Biochemist: The target is an acetyltransferase (GNAT) domain-containing protein from Proteiniborus ethanoligenes, with the sequence MLIARKAKDAKDNNEMLNILKQNYIDCNIENSSLSYIIEEDNNIIGGCNFYFIKDNAVINFLVIDKNKTGEKIGDGLLRAVLNYCLINGIKNAYFLGNNQYFIKKGFREEREFNKDVFEKTDKKSDTVLVCNIEKFLSKKCCP

The starting minibinder is EEFEDFSEDDLFLIAVDIAPDISRGKLSFEEAKKEANKKGLELTISVDKDGTLSAELYSKKSGKKQKVIIEDAFLNSN

Structural biologist: Every structure and binding outcome here is a computed prediction, not an experimental measurement.

Biochemist: What happens with p.Phe12Asn and p.Lys67Met in the binder?

Structural biologist: Predicted binding is greatly reduced. Phe12, in the binder's first helix, lies against the target's Leu2, Ile38, Ile73 and Gly76, while the small, polar asparagine reaches only Leu2. Met67, in the third strand, keeps lysine's contact with target Met1 and its backbone pairing with Leu2. I suspect the uncovered hydrophobic patch, although the changes come together. The starting design remains the template that variants are built on and compared with.

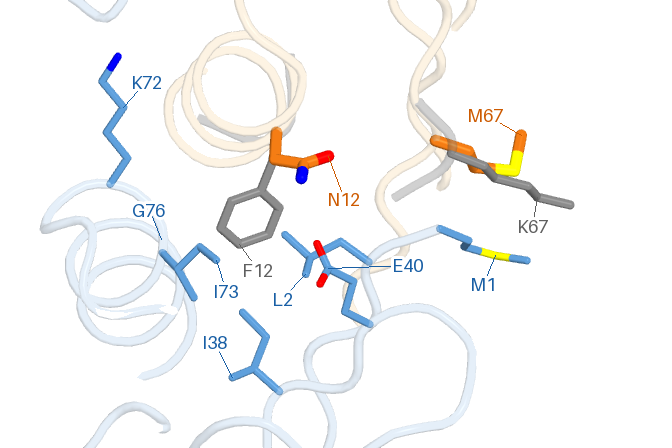
Changes p.Phe12Asn and p.Lys67Met near target Met1, Leu2, Ile38 and Ile73, with old side chains gray, new ones orange and target residues blue. Each close-up shows one of several predicted models, with close polar atoms joined by dashes; only those that persist from model to model count as bonds in the text.

Biochemist: What about p.Phe74Ile?

Structural biologist: The modelled interface improves, and this becomes the template. Either side chain at this loop position only grazes target Ile87, so local contacts don't explain the gain. Elsewhere, binder Val16 now meets target Ala80, perhaps reflecting slightly different seating of the helix.

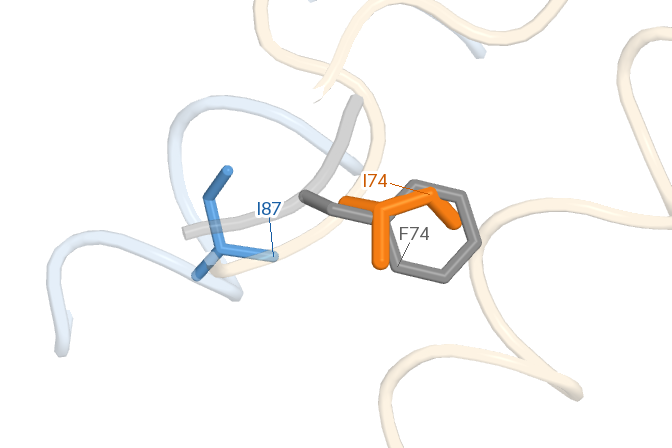
Change p.Phe74Ile beside target Ile87.

Biochemist: How does p.Glu71Met fare?

Structural biologist: It is predicted to bind far worse. Glu71, in the loop after the third strand, uses its backbone to hydrogen-bond with target Ala4 and Tyr36, and rests against Arg5. With methionine, the binder cannot be placed reliably. The negative charge may help hold this loop beside a basic stretch of the target. Glu71 stays.

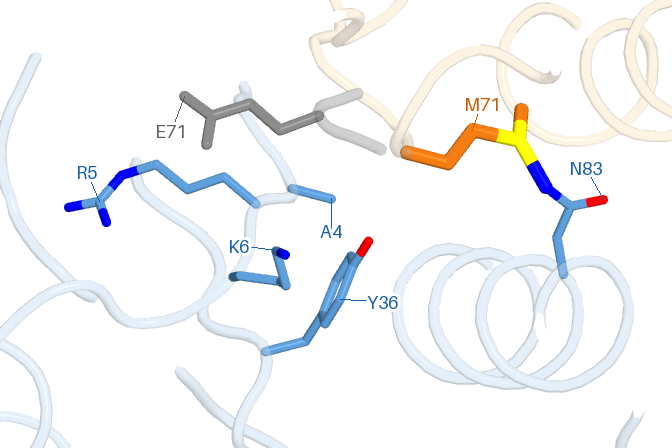
Change p.Glu71Met with target Ala4, Arg5, Lys6, Tyr36 and Asn83.

Biochemist: And p.Asp9Tyr together with p.Pro20Val?

Structural biologist: Predicted binding is improved. Both sit in the first helix. Asp9 touches target Lys72 and Ile73; tyrosine keeps those, extends to Leu2 and Glu40, and hydrogen-bonds to Glu40. Its ring and hydroxyl seem suited to this partly greasy, partly polar spot.

Val20 meets target Asn83 and Leu137 just as proline does, but restores a backbone NH, which could steady the helix. Binder Asp17, Ser23 and Arg24 gain hydrogen bonds, while Val16 loses Arg79 and Ala80. Neither change can take sole credit, and both enter the template.

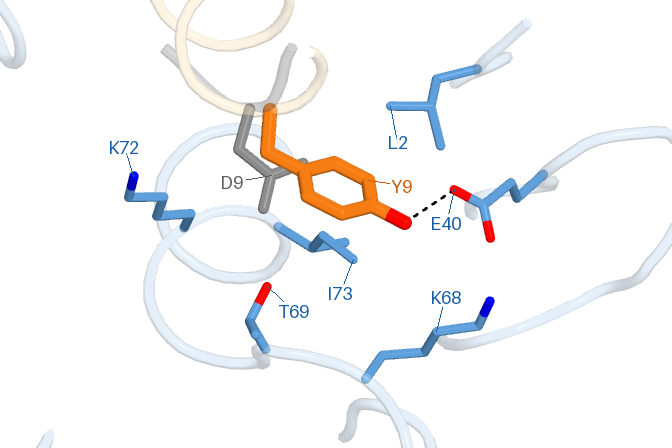
Change p.Asp9Tyr among target Leu2, Glu40, Lys72 and Ile73.

Biochemist: What do p.Glu71Trp and p.Asp72Val do?

Structural biologist: The modelled interface deteriorates sharply. In the template, Glu71 has its backbone bonds plus a salt bridge to target Lys8, while Asp72 pairs with Lys6 and leans on Tyr84. The variant loses those interactions and shifts pose: Trp71 lands on Tyr84 and Ile87, and Val72 brushes Ile87. Hydrophobic contact apparently cannot replace the loop's polar anchoring, so both acids stay.

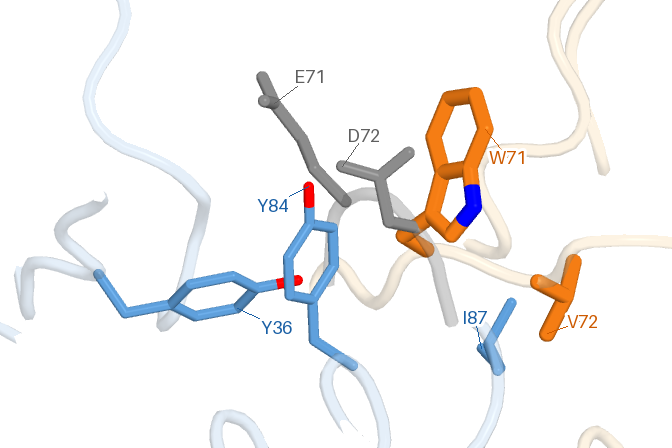
Changes p.Glu71Trp and p.Asp72Val near target Tyr36, Tyr84 and Ile87, with the old binder laid onto the new pose.

Biochemist: What is the result of p.Phe12His with p.Asp17Met?

Structural biologist: This variant is inferior by the score. His12 keeps target Leu2 and Gly76 and hydrogen-bonds to the Lys72 backbone, but misses Ile38 and Ile73. Met17, further along the helix, still touches Arg79 and Cys141, but lacks aspartate's salt bridge to Arg79 and hydrogen bonds to the Cys141 and Cys142 backbone. Binder Tyr9 also loses Leu2 and Glu40. Either change could be responsible, and neither is kept.

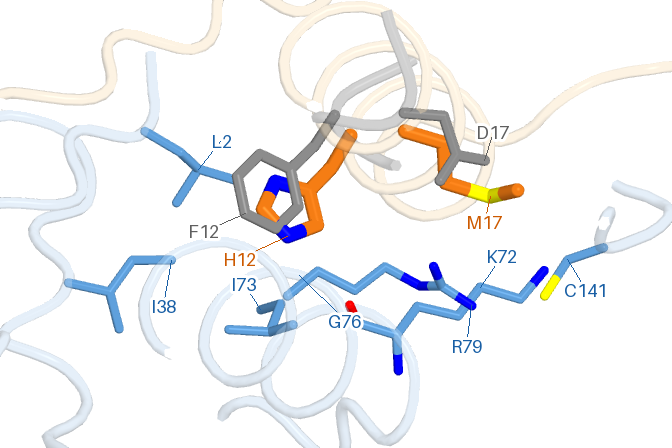
Changes p.Phe12His and p.Asp17Met with target Leu2, Ile38, Ile73, Arg79 and Cys141.

Biochemist: How about p.Ser7Ala?

Structural biologist: Predicted binding is heavily reduced, so serine stays. Ser7, in the loop before the first helix, only skims target Lys72, and alanine has no stable contact. That hardly explains so large a drop. Serine might cap the helix, and without it binder Glu8 comes close to target Glu40, where the like charges may repel.

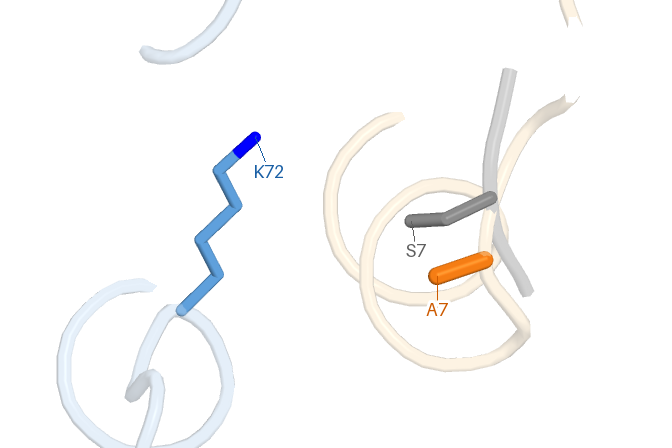
Change p.Ser7Ala near target Lys72.

Biochemist: What comes of p.Gln66Arg?

Structural biologist: It is predicted to bind worse. Gln66, in the third strand, hydrogen-bonds to the backbone of target Met1 and touches Leu2. Arginine keeps Leu2 but trades that bond for a salt bridge with Glu40, and binder Asp17 loses its bond to Cys142. The new charge pair seems not to repay those losses, and the template keeps glutamine.

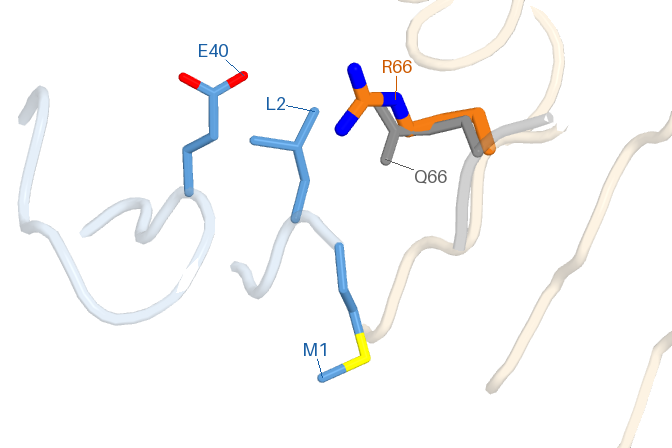
Change p.Gln66Arg with target Met1, Leu2 and Glu40.

Biochemist: And if p.Tyr9Glu is combined with p.Phe12His?

Structural biologist: The variant is far inferior by the score and is set aside. Glu9 retains target Lys72 and Ile73 but gives up Leu2 and Glu40, whose hydrogen bond needs a donor such as tyrosine. His12 again lacks Ile38 and Ile73. Making both neighbouring positions more polar probably leaves the hydrophobic patch poorly covered.

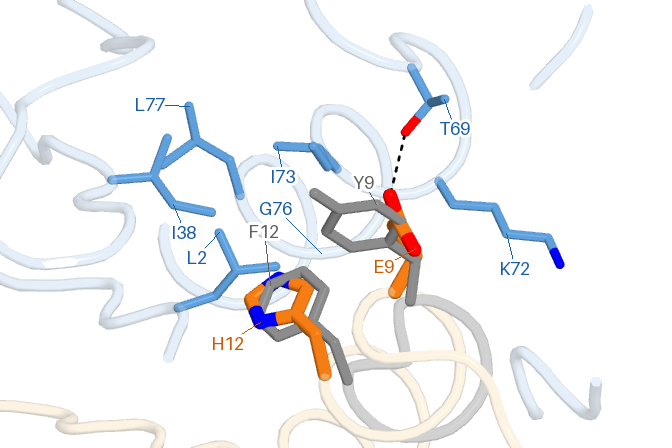
Changes p.Tyr9Glu and p.Phe12His near target Leu2, Ile38, Lys72 and Ile73.

Biochemist: Where do p.Phe12Ile and p.Ile14Phe lead?

Structural biologist: The modelled interface deteriorates badly, and the template stands. Ile12 is hydrophobic, yet of phenylalanine's partners it retains only target Leu2. In the same helix, Ile14 sits against target Cys142, which Phe14 scarcely reaches. Binder Tyr9 loses Leu2 and Glu40 too. Reach and shape probably matter at position 12, though the other change may contribute.

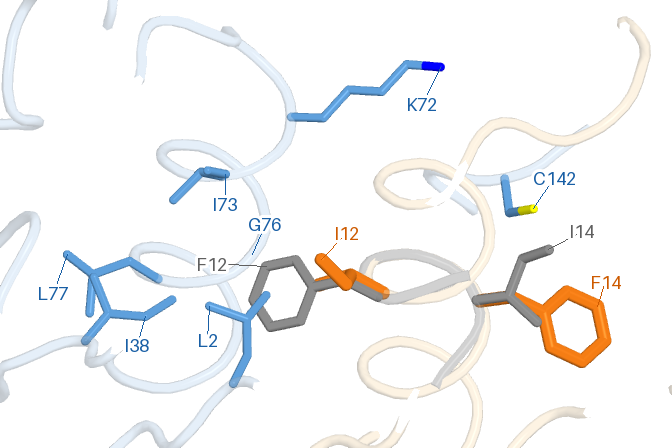
Changes p.Phe12Ile and p.Ile14Phe with target Leu2, Ile38, Ile73 and Cys142.

Biochemist: What about p.Ile14Glu with p.Arg24Lys?

Structural biologist: Predicted binding is essentially unchanged, so the template stays. Glu14 lets go of target Cys142. Arg24, in the first helix, touches Leu86 and Leu137, forms a salt bridge with Glu134, and hydrogen-bonds to Ser138 and the Leu137 backbone; lysine keeps only Leu86. Binder Asp17 also loses its bonds to the cysteines' backbone. These contacts may be dispensable, or offset as binder Asp10 settles against Lys72 and Val16 against Arg79.

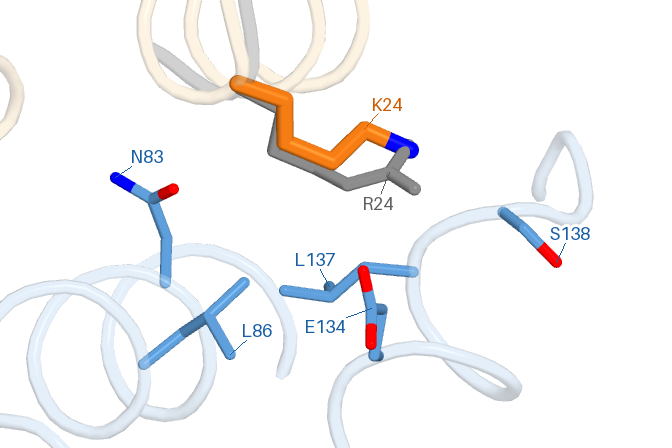
Change p.Arg24Lys with target Leu86, Glu134, Leu137 and Ser138.

Biochemist: How do p.Lys33Ile and p.Leu75Pro turn out?

Structural biologist: The variant is predicted to bind better and becomes the template. Position 33, in the second helix, has no lasting target contact with either residue, and Pro75 rests on target Ile87 as leucine does. The contacts therefore offer no explanation. Proline might stiffen its loop in a useful shape, but the two changes cannot be separated.

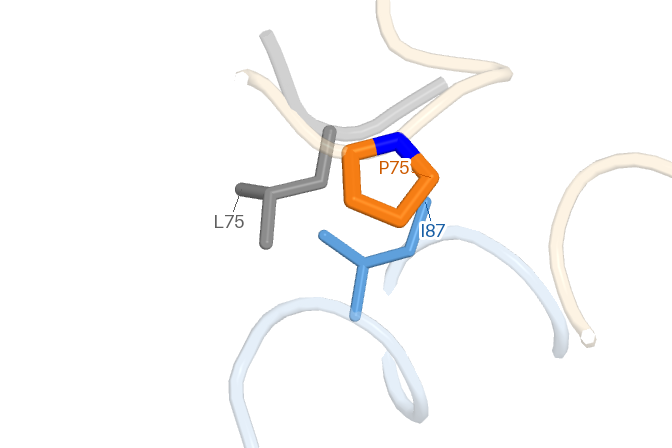
Change p.Leu75Pro against target Ile87.

Biochemist: What follows from p.Arg24Met and p.Glu71Phe?

Structural biologist: Predicted binding is severely reduced, and neither change is kept. Met24 retains target Leu137 and Ser138 but loses Leu86. Phe71 abandons Ala4, Arg5 and Tyr36 for glancing contact with Asn83 and Ile87, while binder Tyr9 loses Glu40 and Phe12 loses Ile73. I suspect position 71, since methionine there is very damaging by itself.

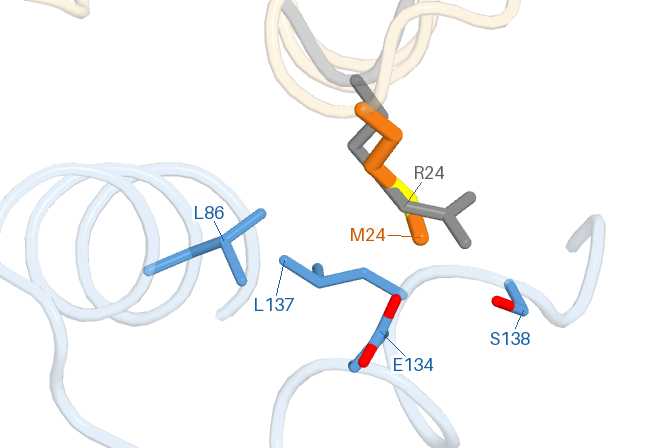
Change p.Arg24Met with target Leu86, Glu134, Leu137 and Ser138.

Biochemist: And p.Tyr9Glu paired with p.Ile69Lys?

Structural biologist: The modelled interface deteriorates, so the template is retained. Glu9 keeps target Lys72 and Ile73 and finds a hydrogen bond to Thr69, but again loses Leu2 and Glu40. Lys69, in the third strand, preserves isoleucine's backbone pairing with Leu2 and Ala4 and its contact with Ile3, and adds Met1. With that pairing intact, the missing tyrosine is the likelier cause, though it isn't isolated.

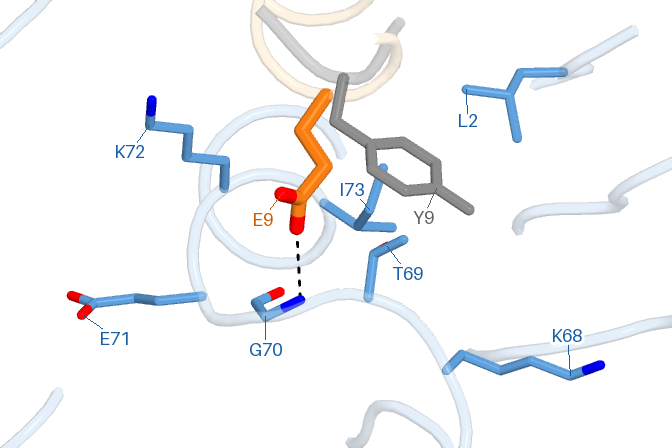
Change p.Tyr9Glu near target Leu2, Thr69, Lys72 and Ile73.

Biochemist: What is the effect of p.Phe12Ile with p.Leu13Ala?

Structural biologist: It is predicted to bind much worse and is dropped. Ile12 again holds only target Leu2. Its helix neighbour Leu13 lies along Lys72 and Asp75, whereas alanine makes just faint contact with Lys72, Cys141 and Cys142. Binder Tyr9 loses Leu2 and Glu40 as well. Shrinking both side chains probably leaves the helix underpacked against the target.

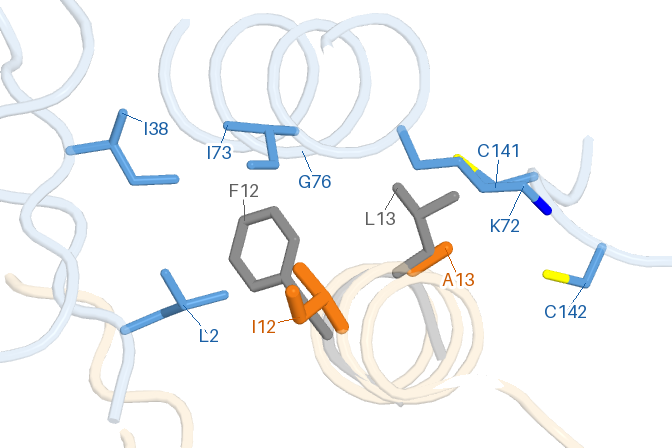
Changes p.Phe12Ile and p.Leu13Ala with target Leu2, Ile38, Lys72, Ile73 and Cys141.

Biochemist: How does p.Asp72Arg compare?

Structural biologist: It is markedly inferior by the score, so Asp72 stays. The salt bridge to target Lys6 and the contact with Tyr84 disappear, and arginine merely brushes Ile87 in a shifted pose, where binder Tyr9 also loses Glu40. Together with the earlier valine variant, this suggests the site favors a negative charge facing Lys6.

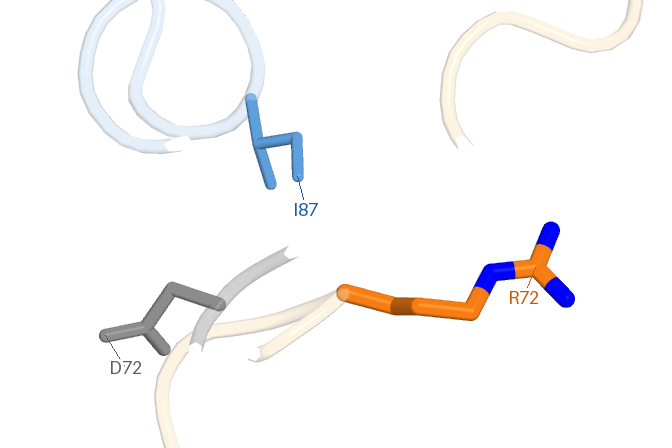
Change p.Asp72Arg near target Ile87, with the old binder laid onto the new pose.

Biochemist: What happens with p.Ala73Tyr?

Structural biologist: Predicted binding is greatly reduced, and the template keeps alanine. The backbone of Ala73 hydrogen-bonds to target Asn83, while Tyr73 makes no consistent target contact. The pose shifts, and binder Tyr9 again loses Glu40. A bulky ring probably cannot fit while the loop lies close enough for that backbone bond.

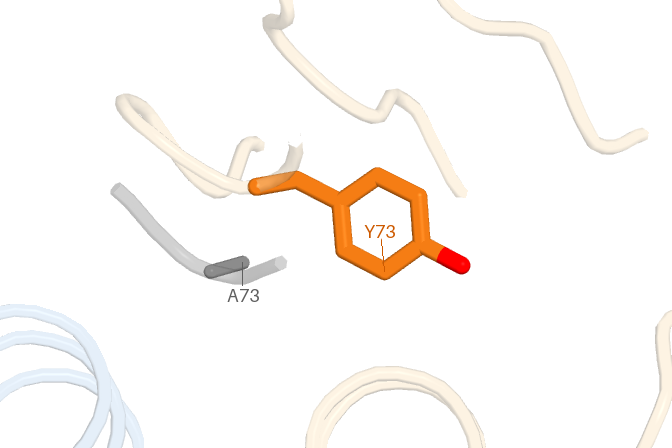
Change p.Ala73Tyr, with the old binder laid onto the new pose and no target residue close enough to draw.

Biochemist: Which design comes out best overall?

Structural biologist: The template carrying p.Asp9Tyr, p.Pro20Val, p.Lys33Ile, p.Phe74Ile and p.Leu75Pro. It is predicted to bind far better than the start, with a confidently modelled interface. Its sequence is EEFEDFSEYDLFLIAVDIAVDISRGKLSFEEAIKEANKKGLELTISVDKDGTLSAELYSKKSGKKQKVIIEDAIPNSN

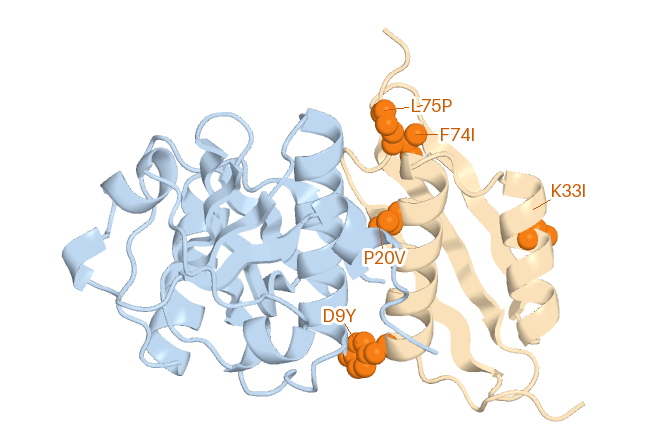
The final complex, with the target pale blue, the binder pale orange and side chains that differ from the start as orange spheres.

Biochemist: So what does this target want from a binder?

Structural biologist: The predictions favor a helix and a strand with its following loop, working together. On the helix, they favor Phe12 over the target's Leu2, Ile38 and Ile73 patch, Tyr9 reaching Leu2 and Glu40, a sizeable aliphatic residue at 13, and Asp17 facing Arg79, although all that evidence comes from paired changes. Val20 accompanies an improvement, and position 24 appears to tolerate lysine.

The binder's strand pairs with target Leu2 and Ala4 through the backbone at 67 and 69, with glutamine preferred to arginine at 66. In the loop, the predictions favor acids at 71 and 72 beside the target's basic residues, a small residue at 73, and isoleucine over phenylalanine at 74. Pro75 and Ile33 are favored as a pair, for unclear reasons.

They disfavor smaller or more polar residues at 12, hydrophobic replacements for the loop's acids, a positive charge at 72, bulk at 73, and alanine in place of Ser7, even though that serine hardly meets the target.